We started from a helical minibinder of 74 residues, set against an FeS cluster biogenesis domain-containing protein from Weissella.

The target, possibly a single domain of that protein: MYLTFSDTALQRISPLVTTDTRIALDLDDGVGPFSNSATCTFDVAFNLVLCQASDLSDDFNMTIDSDLGPVYIKDYTTEQLDSALNLDVDHYLRYKLSGPSGILDPNVTLRNLQPVG

The starting binder: NSIFKEKLLDLFLIKFFKLMPAKKPSKKSIKSFIKFAKYVVEVFKNADNEYEKELYKKIKLHLRIFEHRLKKYQ

Here is the predicted structure of the unmutated complex.
């Protein structure tokens, strides 16, 4: 399973990534430190999270490979993913997660939780 | 039949939306929902159209999420 970033997505995200950065693809389901349990939705939604290693809970127990290194996921997330994934930016500058089966999320939220300075 | 599935889906969503926003639902409430959700999954697993296939996938996902949450209580 591999997450490809489009050139435009890389241009926006790559400057935020250091050797200390951990990247998570969070299924927004109320489980773990990045999900909001107060947001009630039946539909599938994702967050792309840039964080420190200490921010990852044991819920993030699997990795997938990507153009920016390992991406941490909760293992059951794989049921909502394809073996080949693409993160792109649309003409409204919104992140879009897709695969061979089609659009998986047309509006992924990028969350940079890394400390400033 | 489609009427039964519609009523069952409505009941599933009522229970789901009552339980999902609770910050700390009781272990008993989670177990009860999981038992019900397993039944709903069985009803929808033989989907005949794309709409029901998508519902089945979402229902199954939420069952898996609540099973994961139950494990965290133990």
């Amino acid at each position: 399973m591999y997450l490809t970033f489009s050139d435009t997505a890389l241009q926006r995200i790559s400057p935020l990534v250091t050797t200390d950065t951990r990247i998570a693809l969070d299924l927004d389901d109320g489980v773990g430190p990045f999900s909001n349990s107060a947001t009630c939705t039946f539909d599938v939604a994702f967050n792309l999270v840039l964080c420190q290693a200490s921010d990852l809970s044991d819920d993030f127990n699997m990795t997938i490979d990507s153009d920016l290194g390992p991406v941490y996921i909760k293992d059951y997330t794989t049921e909502q993913l394809d073996s080949a994934l693409n993160l792109d930016v649309d003409h409204y500058l919104r992140y879009k997660l897709s695969g061979p089966s089609g659009i998986l999320d047309p509006n992924v939220t990028l969350r940079n939780l890394q400390p400033v300075g | 039949n489609s009427i039964f599935k519609e009523k069952l889906l409505d009941l599933f969503l009522i229970k789901f939306f009552k339980l999902m926003p609770a910050k700390k639902p009781s272990k008993k409430s989670i177990k009860s929902f999981i038992k019900f959700a397993k039944y709903v999954v069985e009803v929808f697993k033989n989907a005949d159209n794309e709409y029901e296939k998508e519902l089945y996938k979402k229902i199954k996902l939420h069952l898996r999420i609540f099973e994961h949450r139950l494990k965290k209580y133990q």

Every structure and outcome here was computed rather than measured, so take each as plausible but untested.

The binder leaned on the target with helices 1 and 3. Its F12, L13, F16, K58, I59 and H62 gathered around F42, on a target loop. Its L61, I65 and H68 lay along the target helix bearing Y76 and Q80, while several basic side chains met the target's acidic ones. Each mutant altered the running best binder and was compared with it.

## Mutant 1: R64→H + K72→R

Both original residues made salt bridges from helix 3, R64 with target E79 and K72 with target D58 and D59. The mutant was predicted to bind more weakly and was dropped. No reliable pose emerged. A mostly neutral histidine may have cost a salt bridge, though neither mutation was tested alone.

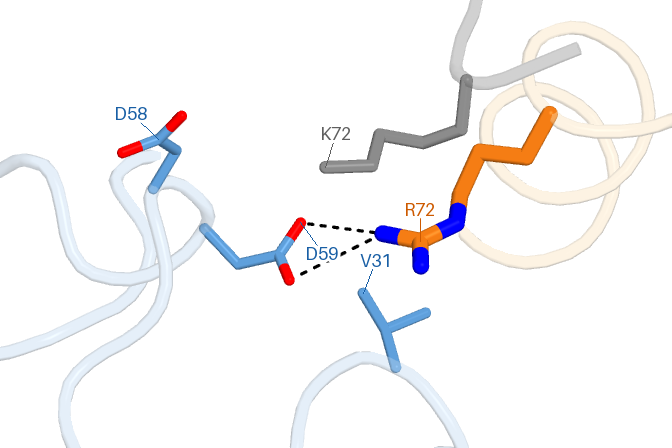
K72→R near target V31, D58 and D59, with the old side chain gray, the new one orange and target residues blue. In every panel, a dashed line is a polar contact in that particular model; a bond that most other predictions lack is treated as absent in the text.

## Mutant 2: K15→L

K15, on helix 1, had no lasting contact with the target. Leucine was expected to enhance affinity, and this became the running best. L15 made no steady contact either, but binder P21 now touched target G30, A22 formed a backbone hydrogen bond with target S37, and K58 rested against target D43. Perhaps leucine helped indirectly by steadying its helix.

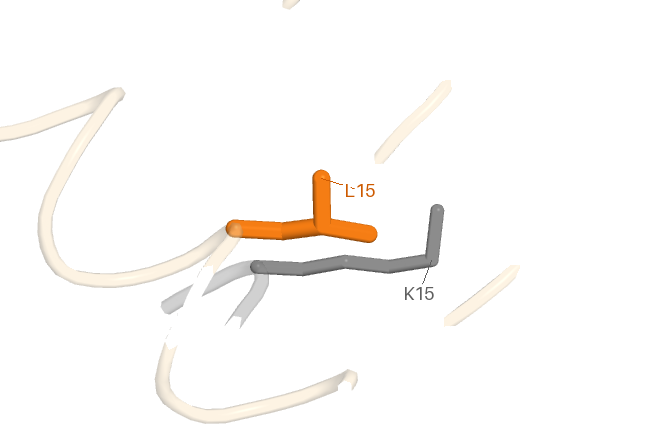
K15→L, with no target residue close enough to draw.

## Mutant 3: P21→Q + L61→R

P21, on helix 1, touched target G30, and L61, on helix 3, lay against target L27 and Q80. This pair was predicted to bind much more tightly, and both were kept.

The binder shifted. Q21 still touched target G30 and added a hydrogen bond to the target backbone at D29. R61 lay against target Q80, hydrogen-bonded to target S101 and the backbone of E79, Q80 and L81, and formed a salt bridge with target D82. Binder L9 and L13 gained contacts on the target's F42 loop as F16 let go. Arginine's long, charged side chain, rich in hydrogen-bond donors, plausibly suited this polar site, although glutamine may have shared the credit.

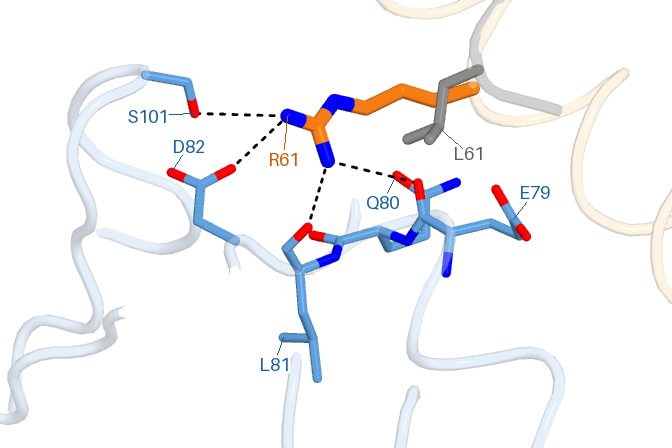
L61→R beside target E79, Q80, L81, D82 and S101, with the old binder laid onto the new pose.

## Mutant 4: L13→S + R69→L

L13, on helix 1, nestled against target C40, T41 and F42, while R69, on helix 3, touched target Y76. The mutations were expected to reduce affinity and were discarded. L69 still reached target Y76, but S13 offered only a hydrogen bond to the backbone of target C40. Lost nonpolar packing, lost positive charge or both could have been responsible.

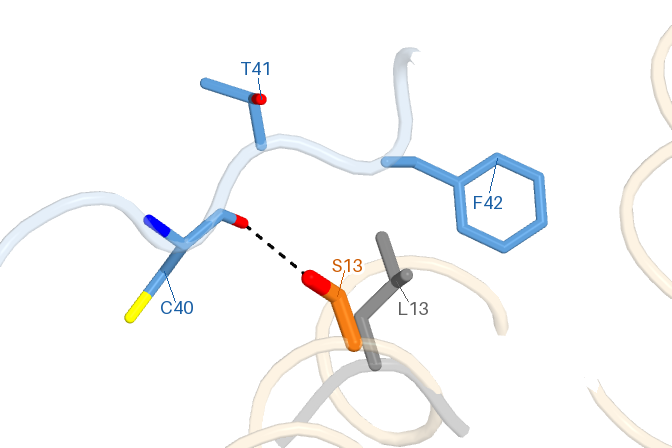
L13→S beside target C40, T41 and F42.

## Mutant 5: F12→Q + R61→H

F12, on helix 1, leaned on target F42, and R61 held its polar network. The mutant was predicted to bind far more weakly and could not be placed with confidence, so it was rejected. Either the missing phenyl ring or histidine's shorter reach might explain that.

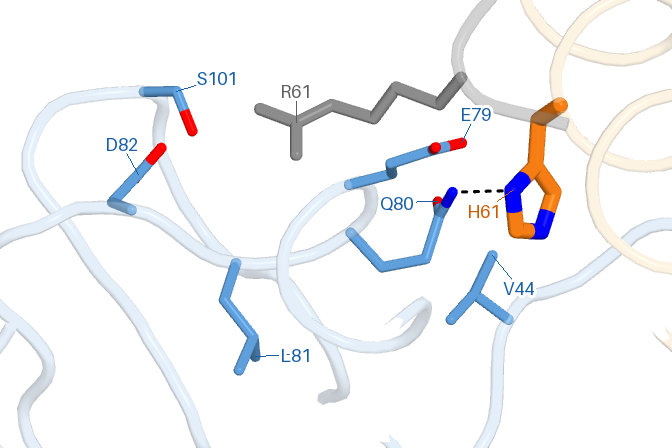
R61→H with target V44, E79, Q80, L81, D82 and S101.

## Mutant 6: R61→I

Here R61 changed alone, having engaged target E79 through D82 and S101. Isoleucine was expected to reduce affinity sharply, and arginine stayed. There was no trustworthy pose, but isoleucine's side chain can form neither hydrogen bonds nor salt bridges, which suggests that those interactions mattered.

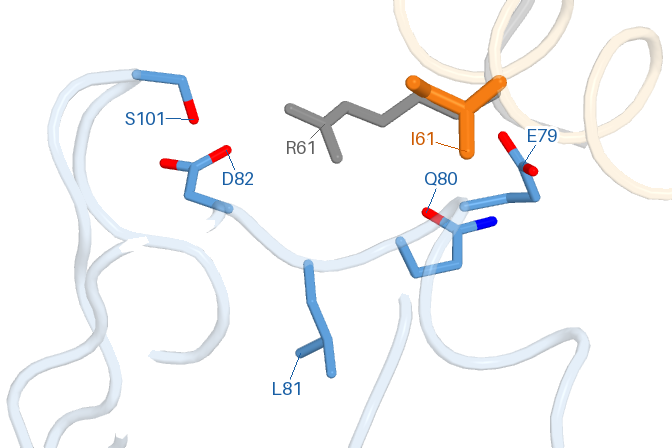
R61→I laid onto the earlier pose, beside target E79, Q80, L81, D82 and S101.

## Mutant 7: F17→W + R61→G

F17, on helix 1, touched target C40, while R61 had the same partners as before. The pair was predicted to bind much more weakly and was set aside, with its position on the target uncertain. Losing arginine could have been enough, so we learned little about tryptophan.

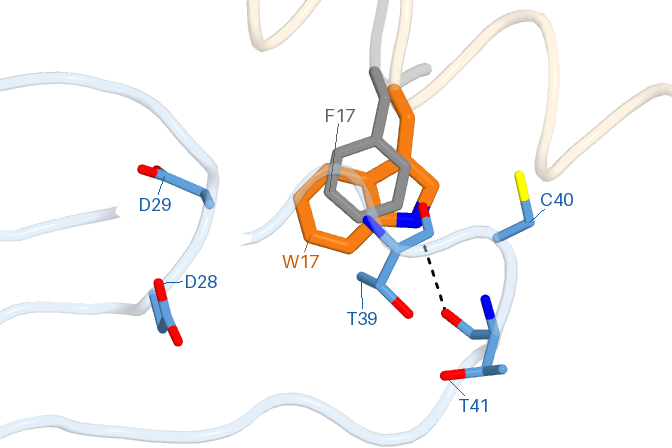
F17→W near target D28, D29, T39, C40 and T41.

## Mutant 8: F17→T

This time the ring resting on target C40 gave way to a small polar side chain. Predicted affinity was about unchanged, and the running best kept F17. T17 only grazed target C40, and binder Q21 lost its hold on target D29 and G30. The ring therefore seemed dispensable.

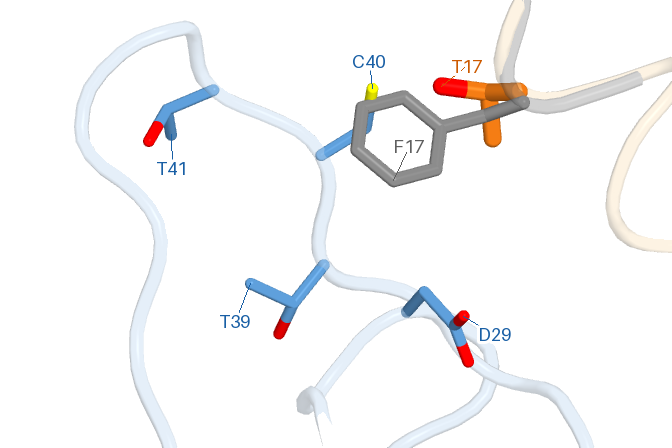
F17→T near target D29, T39, C40 and T41.

## Mutant 9: F17→H + M20→I

F17 met target C40, and M20, a turn along helix 1, met target D29 and Y76. These mutations were expected to reduce affinity greatly, and neither was retained. No dependable pose was found. Because position 17 had tolerated threonine, suspicion fell on trading flexible methionine for branched isoleucine, though histidine could not be cleared.

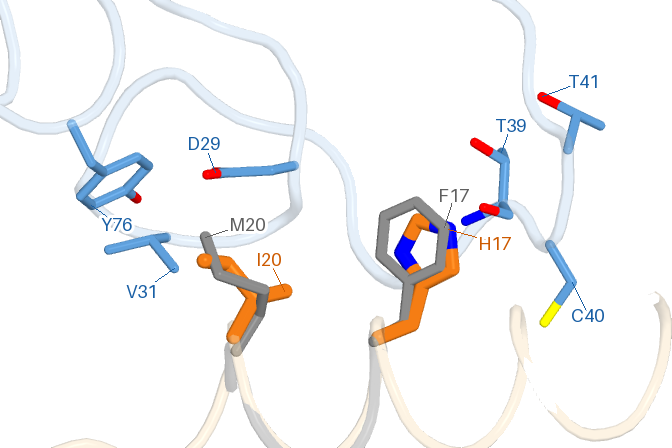
F17→H + M20→I with target D29, V31, T39, C40, T41 and Y76.

## Mutant 10: L70→F

L70 sat on helix 3 without a steady target partner. The mutant was predicted to bind more tightly and became the running best. F70 had no such partner either, but binder I65 gained contact with target E79, and R69 with target V31, while binder M20, L55 and R61 lost some contact. The larger ring may have adjusted how the helix sat.

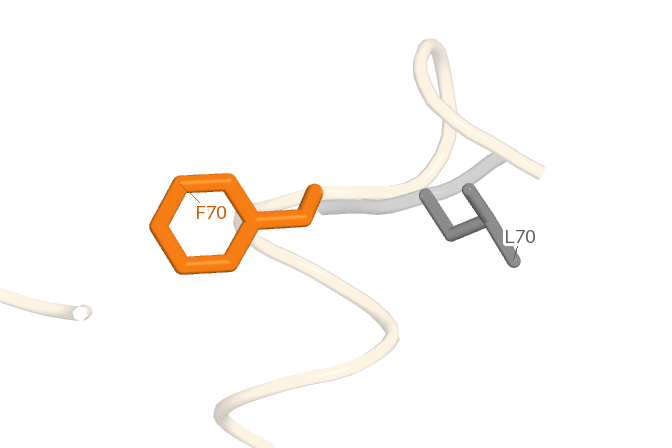
L70→F, with the old binder laid onto the new pose and no target residue near enough to show.

## Mutant 11: L13→F

L13 was tucked against target C40, T41 and F42. Phenylalanine was expected to reduce affinity severely, so leucine remained. The complex could not be modelled reliably, but since both residues are hydrophobic, size or shape was the likely problem.

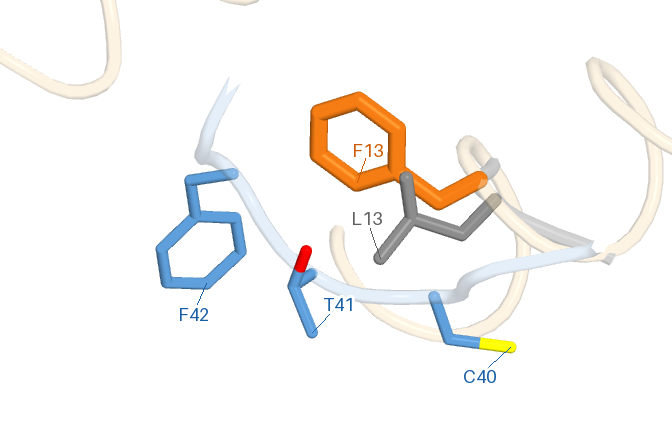
L13→F beside target C40, T41 and F42.

## Mutant 12: E6→K + A47→P

Neither E6, on helix 1, nor A47, in a binder loop, consistently touched the target. The mutant was predicted to bind far more weakly and was dropped. The new residues also stayed off the interface. Among other rearrangements, binder Q21 moved its hydrogen bond from target D29 to G30, and binder I65 and H68 lost packing against target E79 and D75. These shifts did not clearly explain so large a loss.

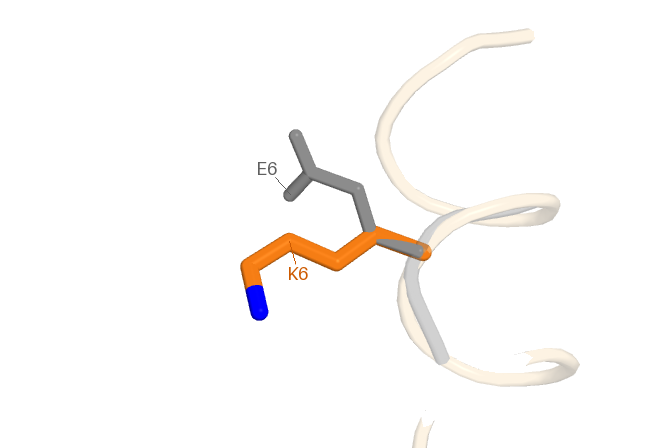
E6→K, with the old binder laid onto the new pose and no target residue within drawing range.

## Mutant 13: V41→I

Binder V41 lay on helix 2, with no regular target contact. The mutant was predicted to bind about as tightly, and valine stayed. The contacts were unchanged, as seemed reasonable for a conservative swap outside the interface.

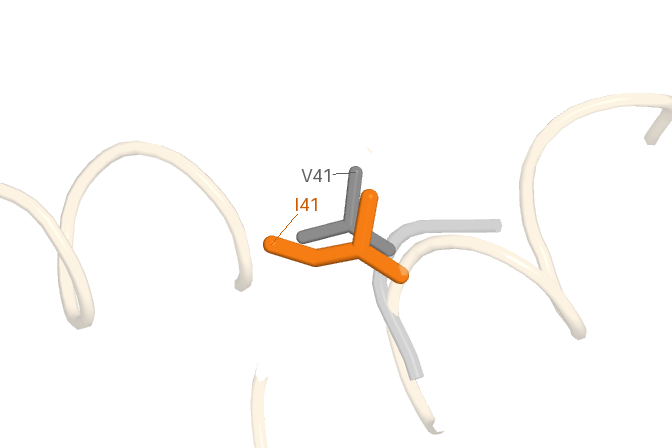
V41→I, with no target residue close enough to appear.

## Mutant 14: K58→H + I65→H

On helix 3, K58 lay against target F42, and I65 against target Y76 and E79. The histidines were expected to reduce affinity substantially and were rejected. Without a credible pose, we could only infer that polar rings replaced one or both aliphatic chains poorly.

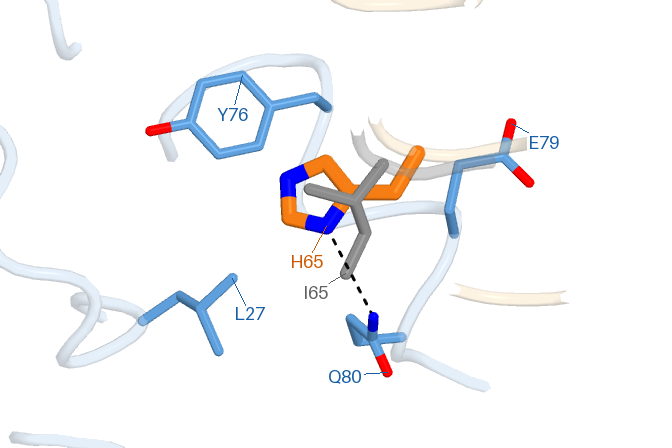
I65→H near target L27, Y76, E79 and Q80.

## Mutant 15: L13→Y + Q21→N

L13 contacted target C40 through F42, while Q21 touched target G30 and hydrogen-bonded to the backbone of target D29. This mutant was predicted to bind much more weakly and went no further. Its placement was unresolved. Tyrosine probably fitted no better than phenylalanine, and asparagine may have been too short.

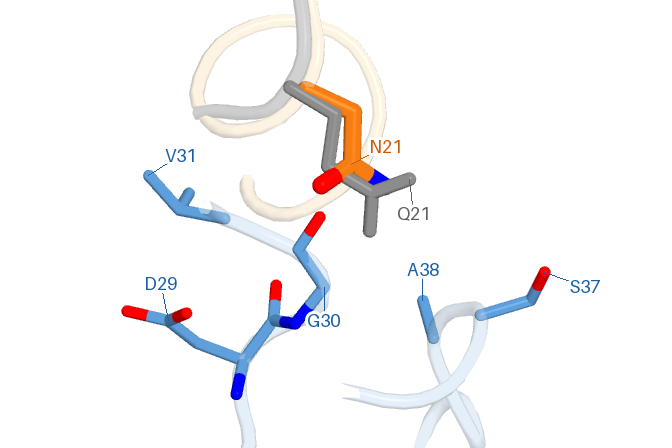
Q21→N laid onto the earlier pose, near target D29, G30, V31, S37 and A38.

## Mutant 16: L9→V + E67→K

L9, on helix 1, touched target F42, whereas E67, on helix 3, had no steady target partner. The pair was expected to enhance affinity and was carried forward. V9 still touched target F42, and K67 stayed unengaged. Binder L55 returned to target F42, and R61 regained its hydrogen bond to the backbone of target E79. The smaller valine may have eased packing, or the charge reversal may have suited this acidic target.

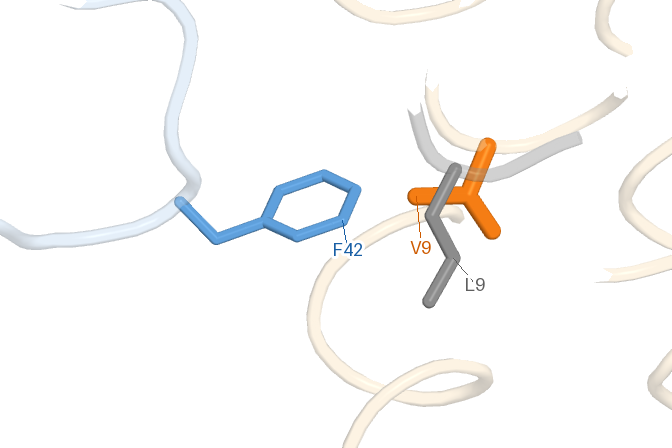
L9→V beside target F42.

## Mutant 17: L13→N + R69→D

L13 still met target C40, T41 and F42. R69 now lay against target V31 and Y76 and formed a salt bridge with target D59. The mutant was predicted to bind far more weakly, leaving the running best in place. It gave no convincing pose. Asparagine may have sacrificed nonpolar packing, and aspartate may have repelled target D59.

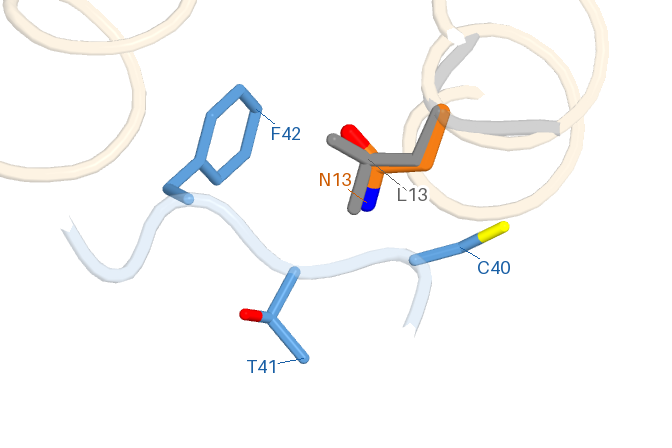
L13→N laid onto the earlier pose, beside target C40, T41 and F42.

## The final design and its lessons

The overall best was mutant 16, carrying L9→V + K15→L + P21→Q + L61→R + E67→K + L70→F. It was predicted to bind much more tightly than the starting design, with a confidently modelled interface.

Its sequence: NSIFKEKLVDLFLILFFKLMQAKKPSKKSIKSFIKFAKYVVEVFKNADNEYEKELYKKIKRHLRIFKHRFKKYQ

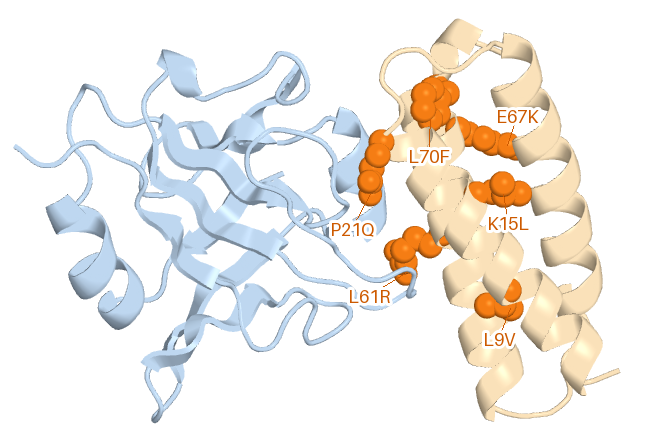
The whole final complex, with the target pale blue, the binder pale orange and side chains that differ from the start as orange spheres.

So what did this target want? The predictions favored a largely nonpolar cradle for target F42, built from binder V9, F12, L13, L55, K58, I59 and H62. Binder position 13 did best with leucine, a mid-sized aliphatic residue. Along the target helix, the clearest preference was for arginine at binder position 61, which finished against target Q80, hydrogen-bonded to the backbone of target E79.

Around these anchors, binder M20, I65, H68 and R69 covered target Y76, and Q21 reached the backbone of target D29. Positive charges at binder positions 64 and 69 paired with target E79 and D59, though none of these supporting positions was tested alone. Outside the interface, hydrophobic L15 and F70 each improved the binder's predicted affinity.

The predictions argued most directly against replacing binder R61 or putting an aromatic ring at position 13. More tentatively, because the evidence came from paired mutations, they disfavored small polar residues at position 13 and the removal of positive charge facing the target's acidic side chains.